The target was a tetratricopeptide repeat protein from Flavobacterium. Its binding site comprised an exposed β-strand, the adjoining face of the sheet and the surrounding loops.

Target sequence: MKPLILIISFFTSICCVAQDQLNFNSKPIDCENNWIVFPSDSSGSYNYGFVYMDNEAGLTFDFAGSFKINSNGKFLISKKEEGSSMKFRLQPNKSLVAVIPESYFAEFSISKTPDWLKAYQEGENSINRLFIWGYTYNLWNECAKGLTYLEKVKKTDPNYKGLKTEIAFSYNCLNQPQNAIIILKEAIKETPNDAYAYKELLYAQVRNNQLPDAIKTYYKIEKDITDKTYKSENAFNILYAFYSQNNLKKFNEWVNFTQIDKDSRFGSYVEKFKKDLEKIN

Starting design, a 70-residue minibinder: MIVNVEISKRDGRWYAIMRFRADGYVQVMELTPPTKSSLLDDIEIAARIFRAMVGDKSEDDTYDIVEVSE

Modelled complex:
Amino acid sequence: MKPLILIISFFTSICCVAQDQLNFNSKPIDCENNWIVFPSDSSGSYNYGFVYMDNEAGLTFDFAGSFKINSNGKFLISKKEEGSSMKFRLQPNKSLVAVIPESYFAEFSISKTPDWLKAYQEGENSINRLFIWGYTYNLWNECAKGLTYLEKVKKTDPNYKGLKTEIAFSYNCLNQPQNAIIILKEAIKETPNDAYAYKELLYAQVRNNQLPDAIKTYYKIEKDITDKTYKSENAFNILYAFYSQNNLKKFNEWVNFTQIDKDSRFGSYVEKFKKDLEKIN
Amino acid sequence: MIVNVEISKRDGRWYAIMRFRADGYVQVMELTPPTKSSLLDDIEIAARIFRAMVGDKSEDDTYDIVEVSE
Repeated sequence: MKPLILIISFFTSICCVAQDQLNFNSKPIDCENNWIVFPSDSSGSYNYGFVYMDNEAGLTFDFAGSFKINSNGKFLISKKEEGSSMKFRLQPNKSLVAVIPESYFAEFSISKTPDWLKAYQEGENSINRLFIWGYTYNLWNECAKGLTYLEKVKKTDPNYKGLKTEIAFSYNCLNQPQNAIIILKEAIKETPNDAYAYKELLYAQVRNNQLPDAIKTYYKIEKDITDKTYKSENAFNILYAFYSQNNLKKFNEWVNFTQIDKDSRFGSYVEKFKKDLEKIN
Repeated sequence: MIVNVEISKRDGRWYAIMRFRADGYVQVMELTPPTKSSLLDDIEIAARIFRAMVGDKSEDDTYDIVEVSE
């Protein structure tokens, strides 16, 4: 007799039909000109709407309604109230959404292309539109795509306002700190008070193993840059460099100097890093 | 979650701009409710959508609502 191979059969219940109808595997940034569904909310409802690019307001979700899925897999749809408008100016987040398949459009009473969409597609290849997409892809950490758009802007107008710093963000995001440093030094010559450009430069210097230069940049910022938006981030990036070097002495000196351990955003990370360093020393 | 809401009335219509702040996320929403009395319902719907965006199943929100006269 041949040995019987034990096959553990997982008969999954069909009661999860709703999850089989909708695939929550898409990033919102990749869903331009599509109908999408967010994951269910605390009421058990799914919220749906249309994603488009607004040249002034950015990537936008136009809420159209909600639905529940009954035990038979039917969508129980509640459209938004007529005369109501609810527009989400989407910011970067980790959510995954579902694109509504065209096979369901009749059930939702929606069309593939809303008649108003054409107005938002005008000037799609304009220099301003290309920069907005480059910036938006970078904001969402899709930095290879972001750089592609920003290089198109550079070919048309290499002096486009903010372009050099945004290209440098792409280089930093893509782990090309040498390229970021080169262009940021140019950007700072043109705009000496740009706190964002300095923050990107300090980050790039840390990632390029130029910690002495990053510390000089930190003191330059503290002395000469009145915009303090990035103060805590700058201090933390240098602290992370000391942590990465396993240098408990310099780590503690930097914490005492900057008080970064008291920062609401970074304080818990400082405590974790300190414990890690104490274990190895 | 902290929700900042600015409401106003323009040309007989109500408008709201909402800013949701949760752990480094800021979401801006623009609402045009049909009446002032339905505004809180629209704010709650918007908050539920935002919580779904960030994977937050809680219903603990703090609303900071300011009416501006413009």

All structures and binding effects were evaluated by computation, not measured. In the starting complex, binder strand 3 paired with the target strand through backbone hydrogen bonds from V28, E30 and T32 to target R89, K87 and S85, respectively. Binder helix 1 laid I45, I49 and M53 over a hydrophobic patch formed by target F38, F63, M86, F88 and L90. Each trial introduced a mutation into the current lead, the best binder design up to that point.

In trial 1, the model suggested that E30R hindered recognition of the target. E30, on strand 3, had formed a salt bridge with target R89 in addition to its backbone bond with target K87. The variant could not be placed reliably on the target, so its contacts were unknown. Replacing an attractive charge pair with neighbouring positive charges was a likely cause, and glutamate was retained.

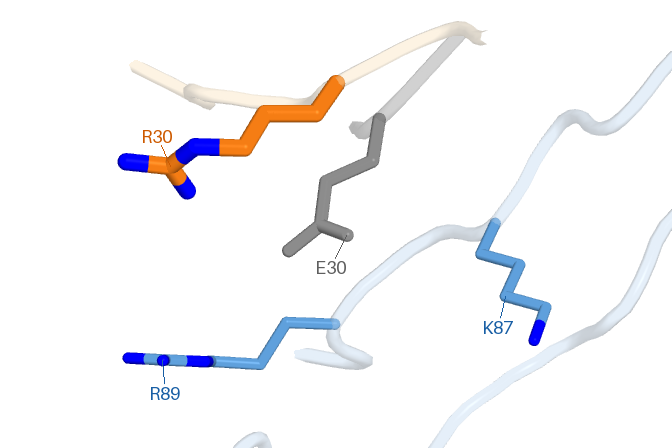
E30R is shown with target K87 and R89, with the old side chain in gray, the new one in orange and target residues in blue. Throughout, dashed lines are the polar contacts of just the one model drawn; some don't hold up in repeat predictions, and the text doesn't count them.

The M53H variant of trial 2 looked, in the model, like a worse binder than the current lead and was set aside. M53, on helix 1, had rested against target F38, F88 and L90, with a backbone hydrogen bond to target S95. No dependable binding mode emerged for the variant. A rigid, polar imidazole probably suited this hydrophobic patch less well than flexible methionine.

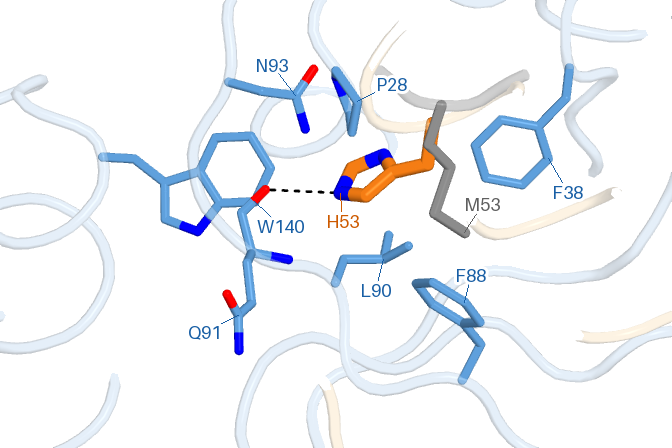
M53H is shown with target residues including F38, F88 and L90.

Owing to T32S in trial 3, the predicted interaction was reinforced, and this variant became the current lead. Serine kept the backbone hydrogen bond from strand 3 to target S85. Along the strand, binder Y25, Q27 and E30 gained packing against target K94, Q91 and R89, respectively, while Q27 lost its hydrogen bond to the R89 backbone. Removing the threonine methyl group may have let the strand settle more favorably.

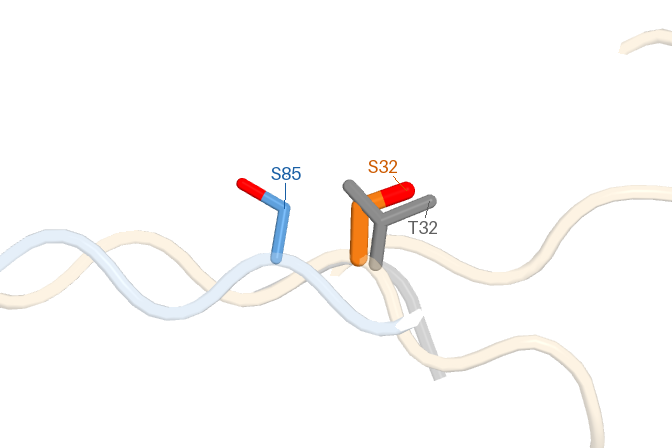
T32S is shown with target S85.

In a word, the predicted effect of S32N in trial 4 was neutral, and serine stayed. Asparagine also preserved the backbone bond to target S85. Binder Q27 regained its bond to the target R89 backbone but lost its bond and packing with target Q91, and binder Y25 parted from target K94. Serine and asparagine both lack the β-branch of threonine, which might explain their similar performance.

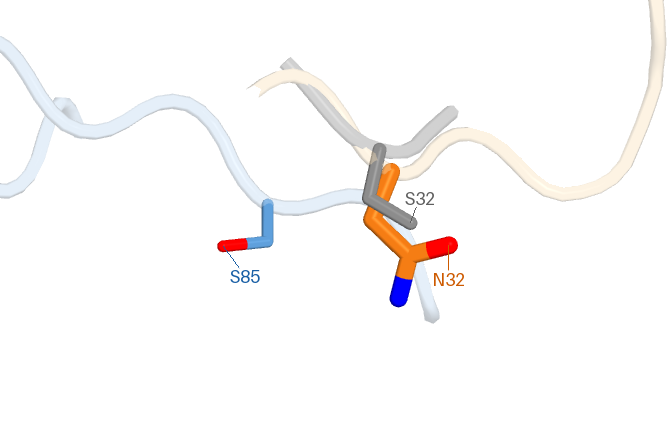
S32N is shown with target S85.

Once Y25S was in the sequence, in trial 5, predicted affinity was essentially unchanged, and the mutation was not kept. The tyrosine on strand 3 had lain against target loop residues N93 and K94, whereas the short serine made no lasting contact. Binder R48 also lost its packing with target D41. These peripheral contacts apparently contributed little.

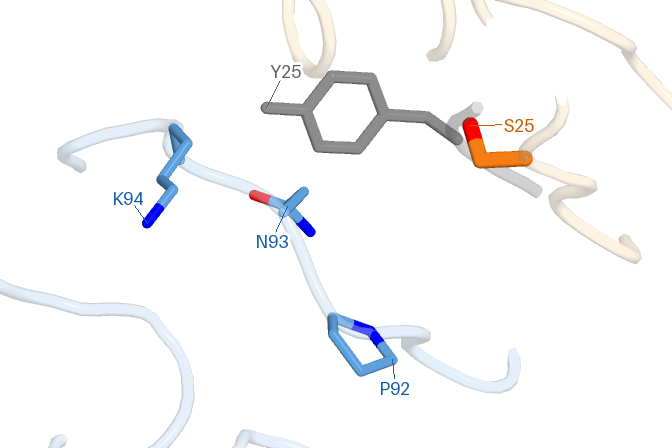
Y25S is shown with target P92, N93 and K94.

For trial 6, the model suggested that D42T did not appreciably affect recognition. D42, on helix 1, had hydrogen-bonded to target S84 and packed against target M86, and threonine kept only the packing. Among other shifts, binder M53 gained contacts with target F61 and S95, while binder M29 lost contact with target M86. Gains and losses may have balanced, and aspartate was retained.

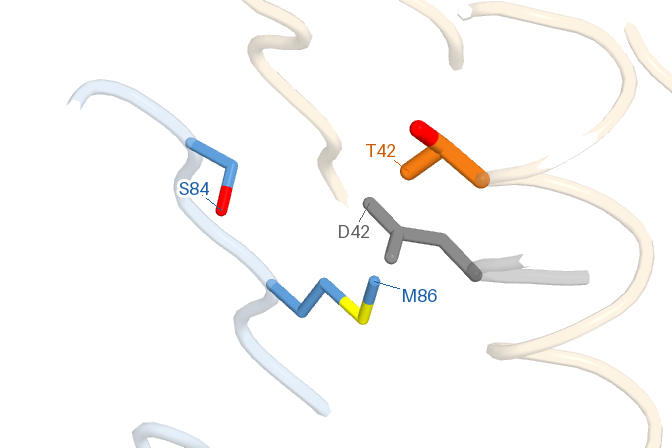
D42T is shown with target S84 and M86.

In trial 7, the modelled A52E variant appeared to be a poorer binder than the current lead and was dropped. A52, on helix 1, had only grazed target loop residues P39 and S40. With glutamate the position of the binder became uncertain. The longer side chain may have crowded the loop, and its charge may have been unwelcome near target D41.

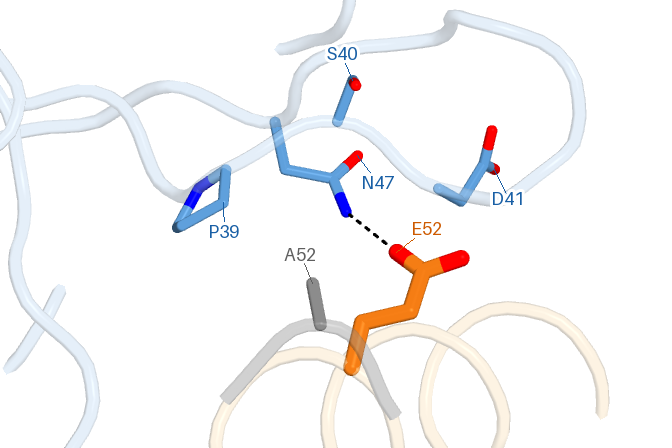
A52E is shown with target P39, S40, D41 and N47.

With Y25D in trial 8, the computed interaction was undisturbed, and the current lead stood. Aspartate gave up the contacts of the tyrosine ring with target N93 and K94 and formed no persistent replacement. Although a carboxylate can pair with lysine, no stable salt bridge to target K94 appeared.

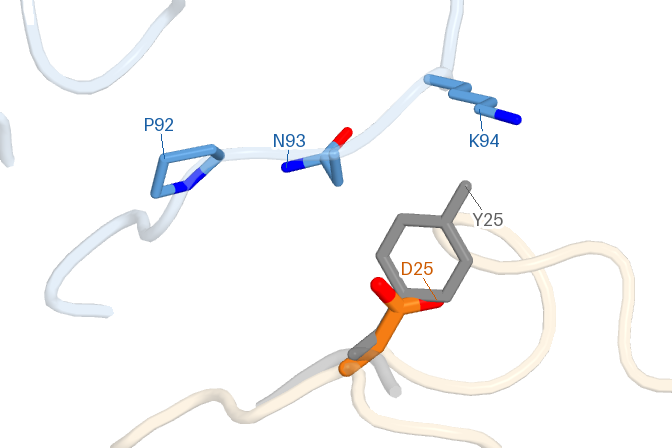
Y25D is shown with target P92, N93 and K94.

The prediction for R48D in trial 9 was best summed up as neutral, and arginine was kept. R48, on helix 1, had packed against target D41, and the mutation placed a negative charge close to that acidic residue. Binder Q27 meanwhile regained its hydrogen bond to the target R89 backbone. The expected repulsion carried no evident cost, perhaps because solvent screened it.

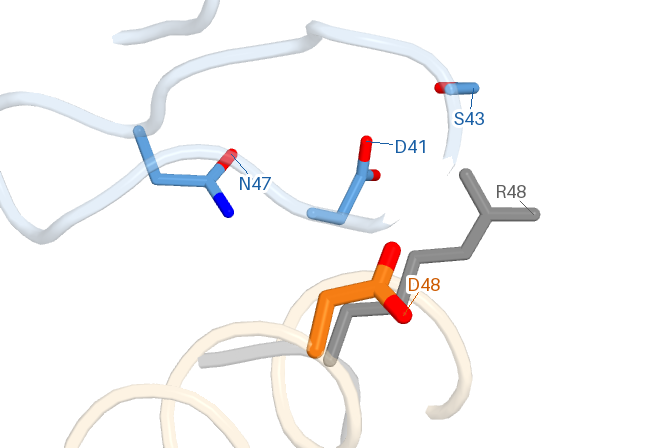
R48D is shown with target D41, S43 and N47.

After Y25Q was introduced in trial 10, computed affinity remained about the same, so tyrosine stayed. Glutamine merely brushed target N93 and K94, where the ring had packed. Together with the serine and aspartate variants, this suggested that position 25 did not need an aromatic side chain.

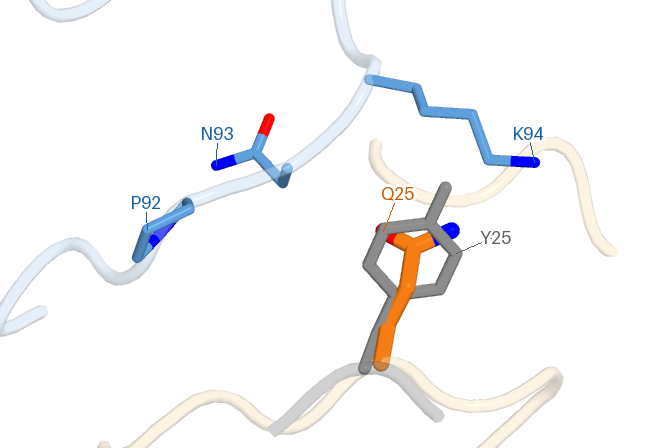
Y25Q is shown with target P92, N93 and K94.

In trial 11, the model indicated that V26H enhanced recognition of the target, and the mutation joined T32S in the current lead. The valine on strand 3 had scarcely reached target Q91, whereas histidine packed against it and formed a hydrogen bond. A longer side chain with polar ring nitrogens plausibly made a better partner for this loop glutamine.

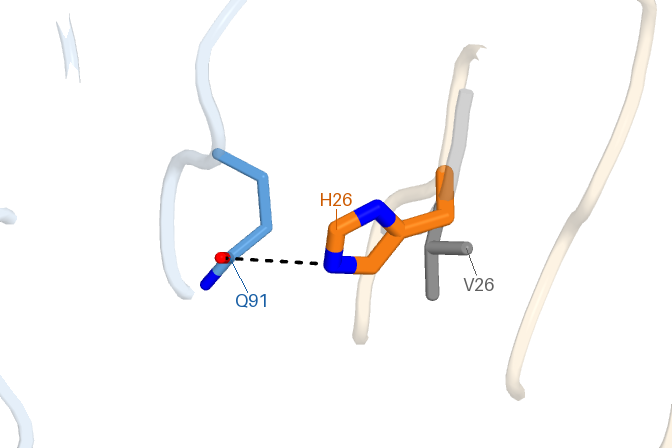
V26H is shown with target Q91.

The A52R variant of trial 12 was predicted to be a far worse binder than the current lead and was rejected. Alanine had made only glancing contact with target P39, S40 and D41, and arginine yielded no trustworthy arrangement of the complex. Because long side chains of either charge were disfavored, limited room beside the target loop was a likelier explanation than charge alone.

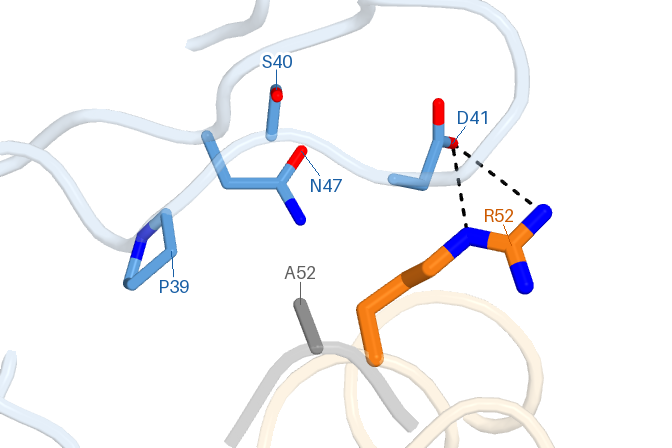
A52R is shown with target P39, S40, D41 and N47.

Because of V28E in trial 13, the modelled interaction was undermined, and valine was retained. Both residues made the same backbone hydrogen bond from strand 3 to target R89, and glutamate gained no salt bridge with that arginine. The contacts did not explain the decline, although glutamate generally favors β-strands less than valine does.

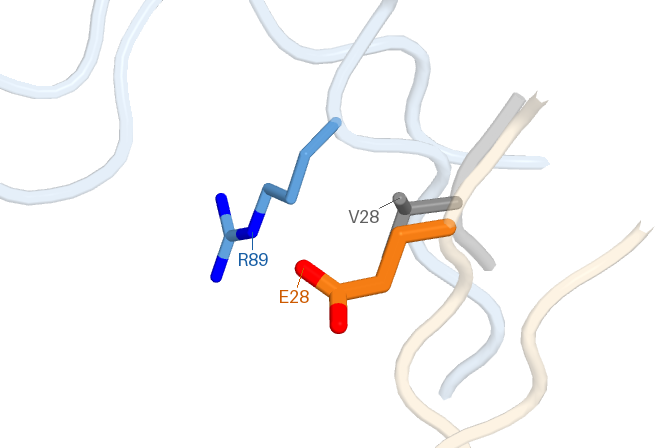
V28E is shown with target R89.

Put briefly, the prediction for M29A in trial 14 was far better, and the mutation entered the current lead alongside V26H and T32S. Like methionine, alanine at this strand 3 position packed against target F88. Binder Q27 gained packing with target L90 and binder A46 with target M86, while binder I49 lost contact with target F38. Removing bulk probably allowed both strand and helix to seat more closely around the target phenylalanine at position 88.

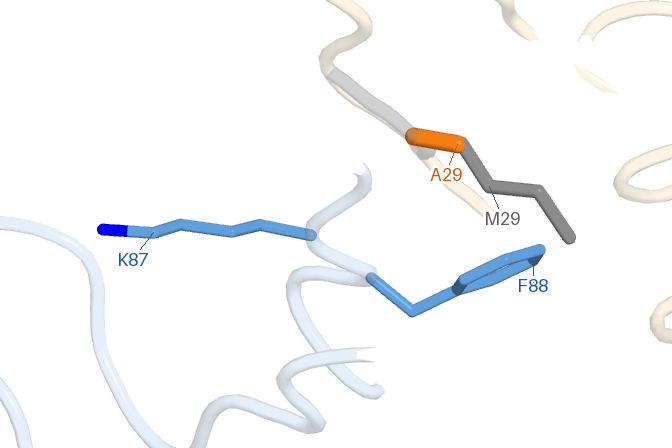
M29A is shown with target K87 and F88.

Once F20L was in place, in trial 15, predicted affinity was far lower, and phenylalanine was kept. F20 had reached from strand 2 to target F88, but leucine held no consistent contact with the target. Binder M18 met target F88 instead, and binder K57 and S58 gained hydrogen bonds to target S40 and S42. Binder R13 and S38 lost their bonds to target G83 and E81, and binder E30 no longer packed against target R89. These scattered changes suggested that the binder had shifted without the aromatic ring.

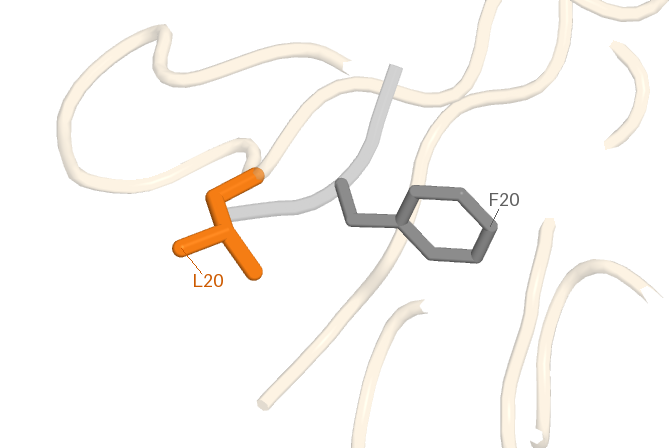
F20L is shown with the old binder laid onto the new pose, with no target residue close enough to be drawn.

For trial 16, the model suggested that A29L severely hindered recognition, and alanine was retained. Leucine still packed against target F88, but binder Y25, H26 and Q27 lost packing with target N93, Q91 and L90, respectively. New contacts from binder Q27, I49 and A52 to target R89, F61 and F38 evidently did not compensate. As with methionine, a large side chain at position 29 seemed to prevent strand 3 from seating well.

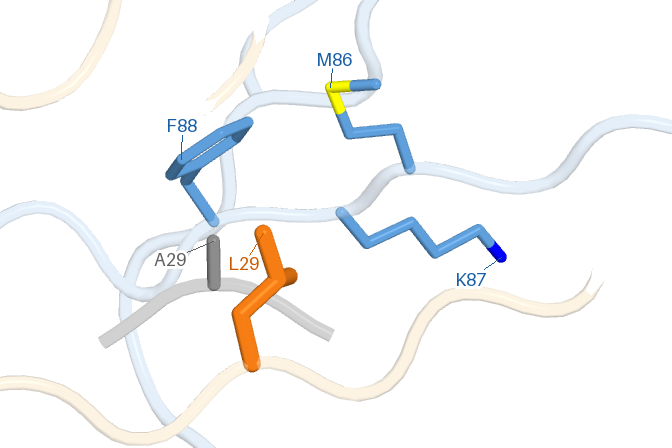
A29L is shown with target M86, K87 and F88.

In trial 17, the modelled H26S variant looked like neither a better nor a worse binder than the current lead, and histidine stayed. In that lead, H26 packed against target Q91 without the earlier hydrogen bond, and serine made only marginal contact. The ring may have mattered less once M29A was present, or a small polar residue may have served equally well.

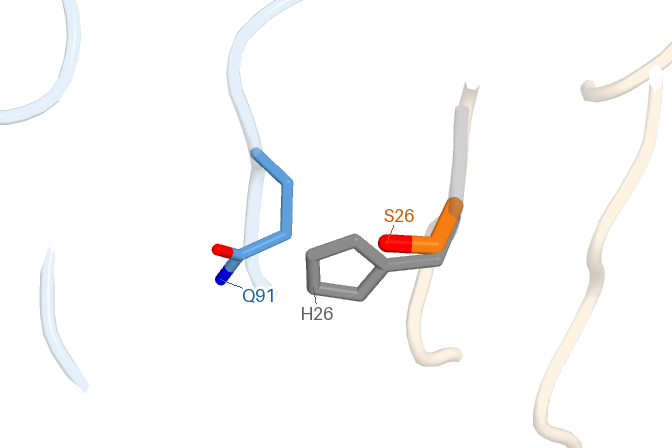
H26S is shown with target Q91.

The best design overall was V26H+M29A+T32S, which had a confidently modelled interface and was predicted to bind far better than the starting design.

Final sequence: MIVNVEISKRDGRWYAIMRFRADGYHQVAELSPPTKSSLLDDIEIAARIFRAMVGDKSEDDTYDIVEVSE

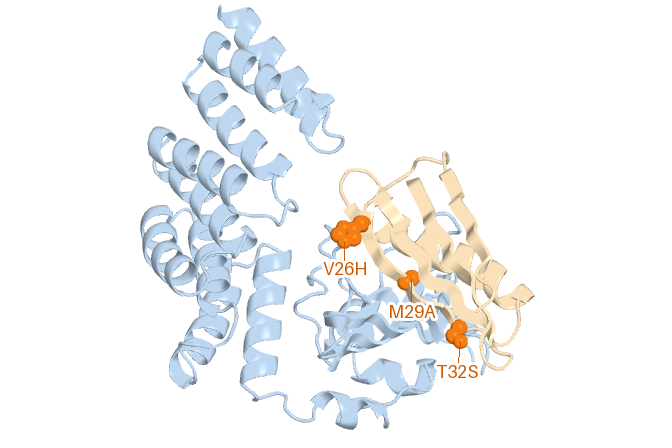
The whole final complex is shown with the target in pale blue, the binder in pale orange and the side chains that differ from the start as orange spheres.

Taken together, the predictions favored a binder that paired its backbone at positions 28, 30 and 32 with target R89, K87 and S85 and fitted closely around target F88. Side-chain size appeared decisive near that ring: alanine was strongly preferred to methionine or leucine at binder position 29, and phenylalanine to leucine at position 20. Hydrophobic methionine was preferred to histidine at position 53, while binder I45, A46 and I49 covered the same patch but were not varied. Along strand 3, the predictions favored valine at 28, glutamate at 30 opposite target R89, an unbranched β-carbon as in serine or asparagine at 32, and a polar residue such as histidine or serine at 26. Binder positions 25, 42 and 48 tolerated the polar replacements tried, whereas position 52 did best with small alanine. The features to avoid, by these predictions, were bulk at 29 or 52, loss of the aromatic ring at 20, a positive charge at 30, glutamate at 28 and a polar ring at 53.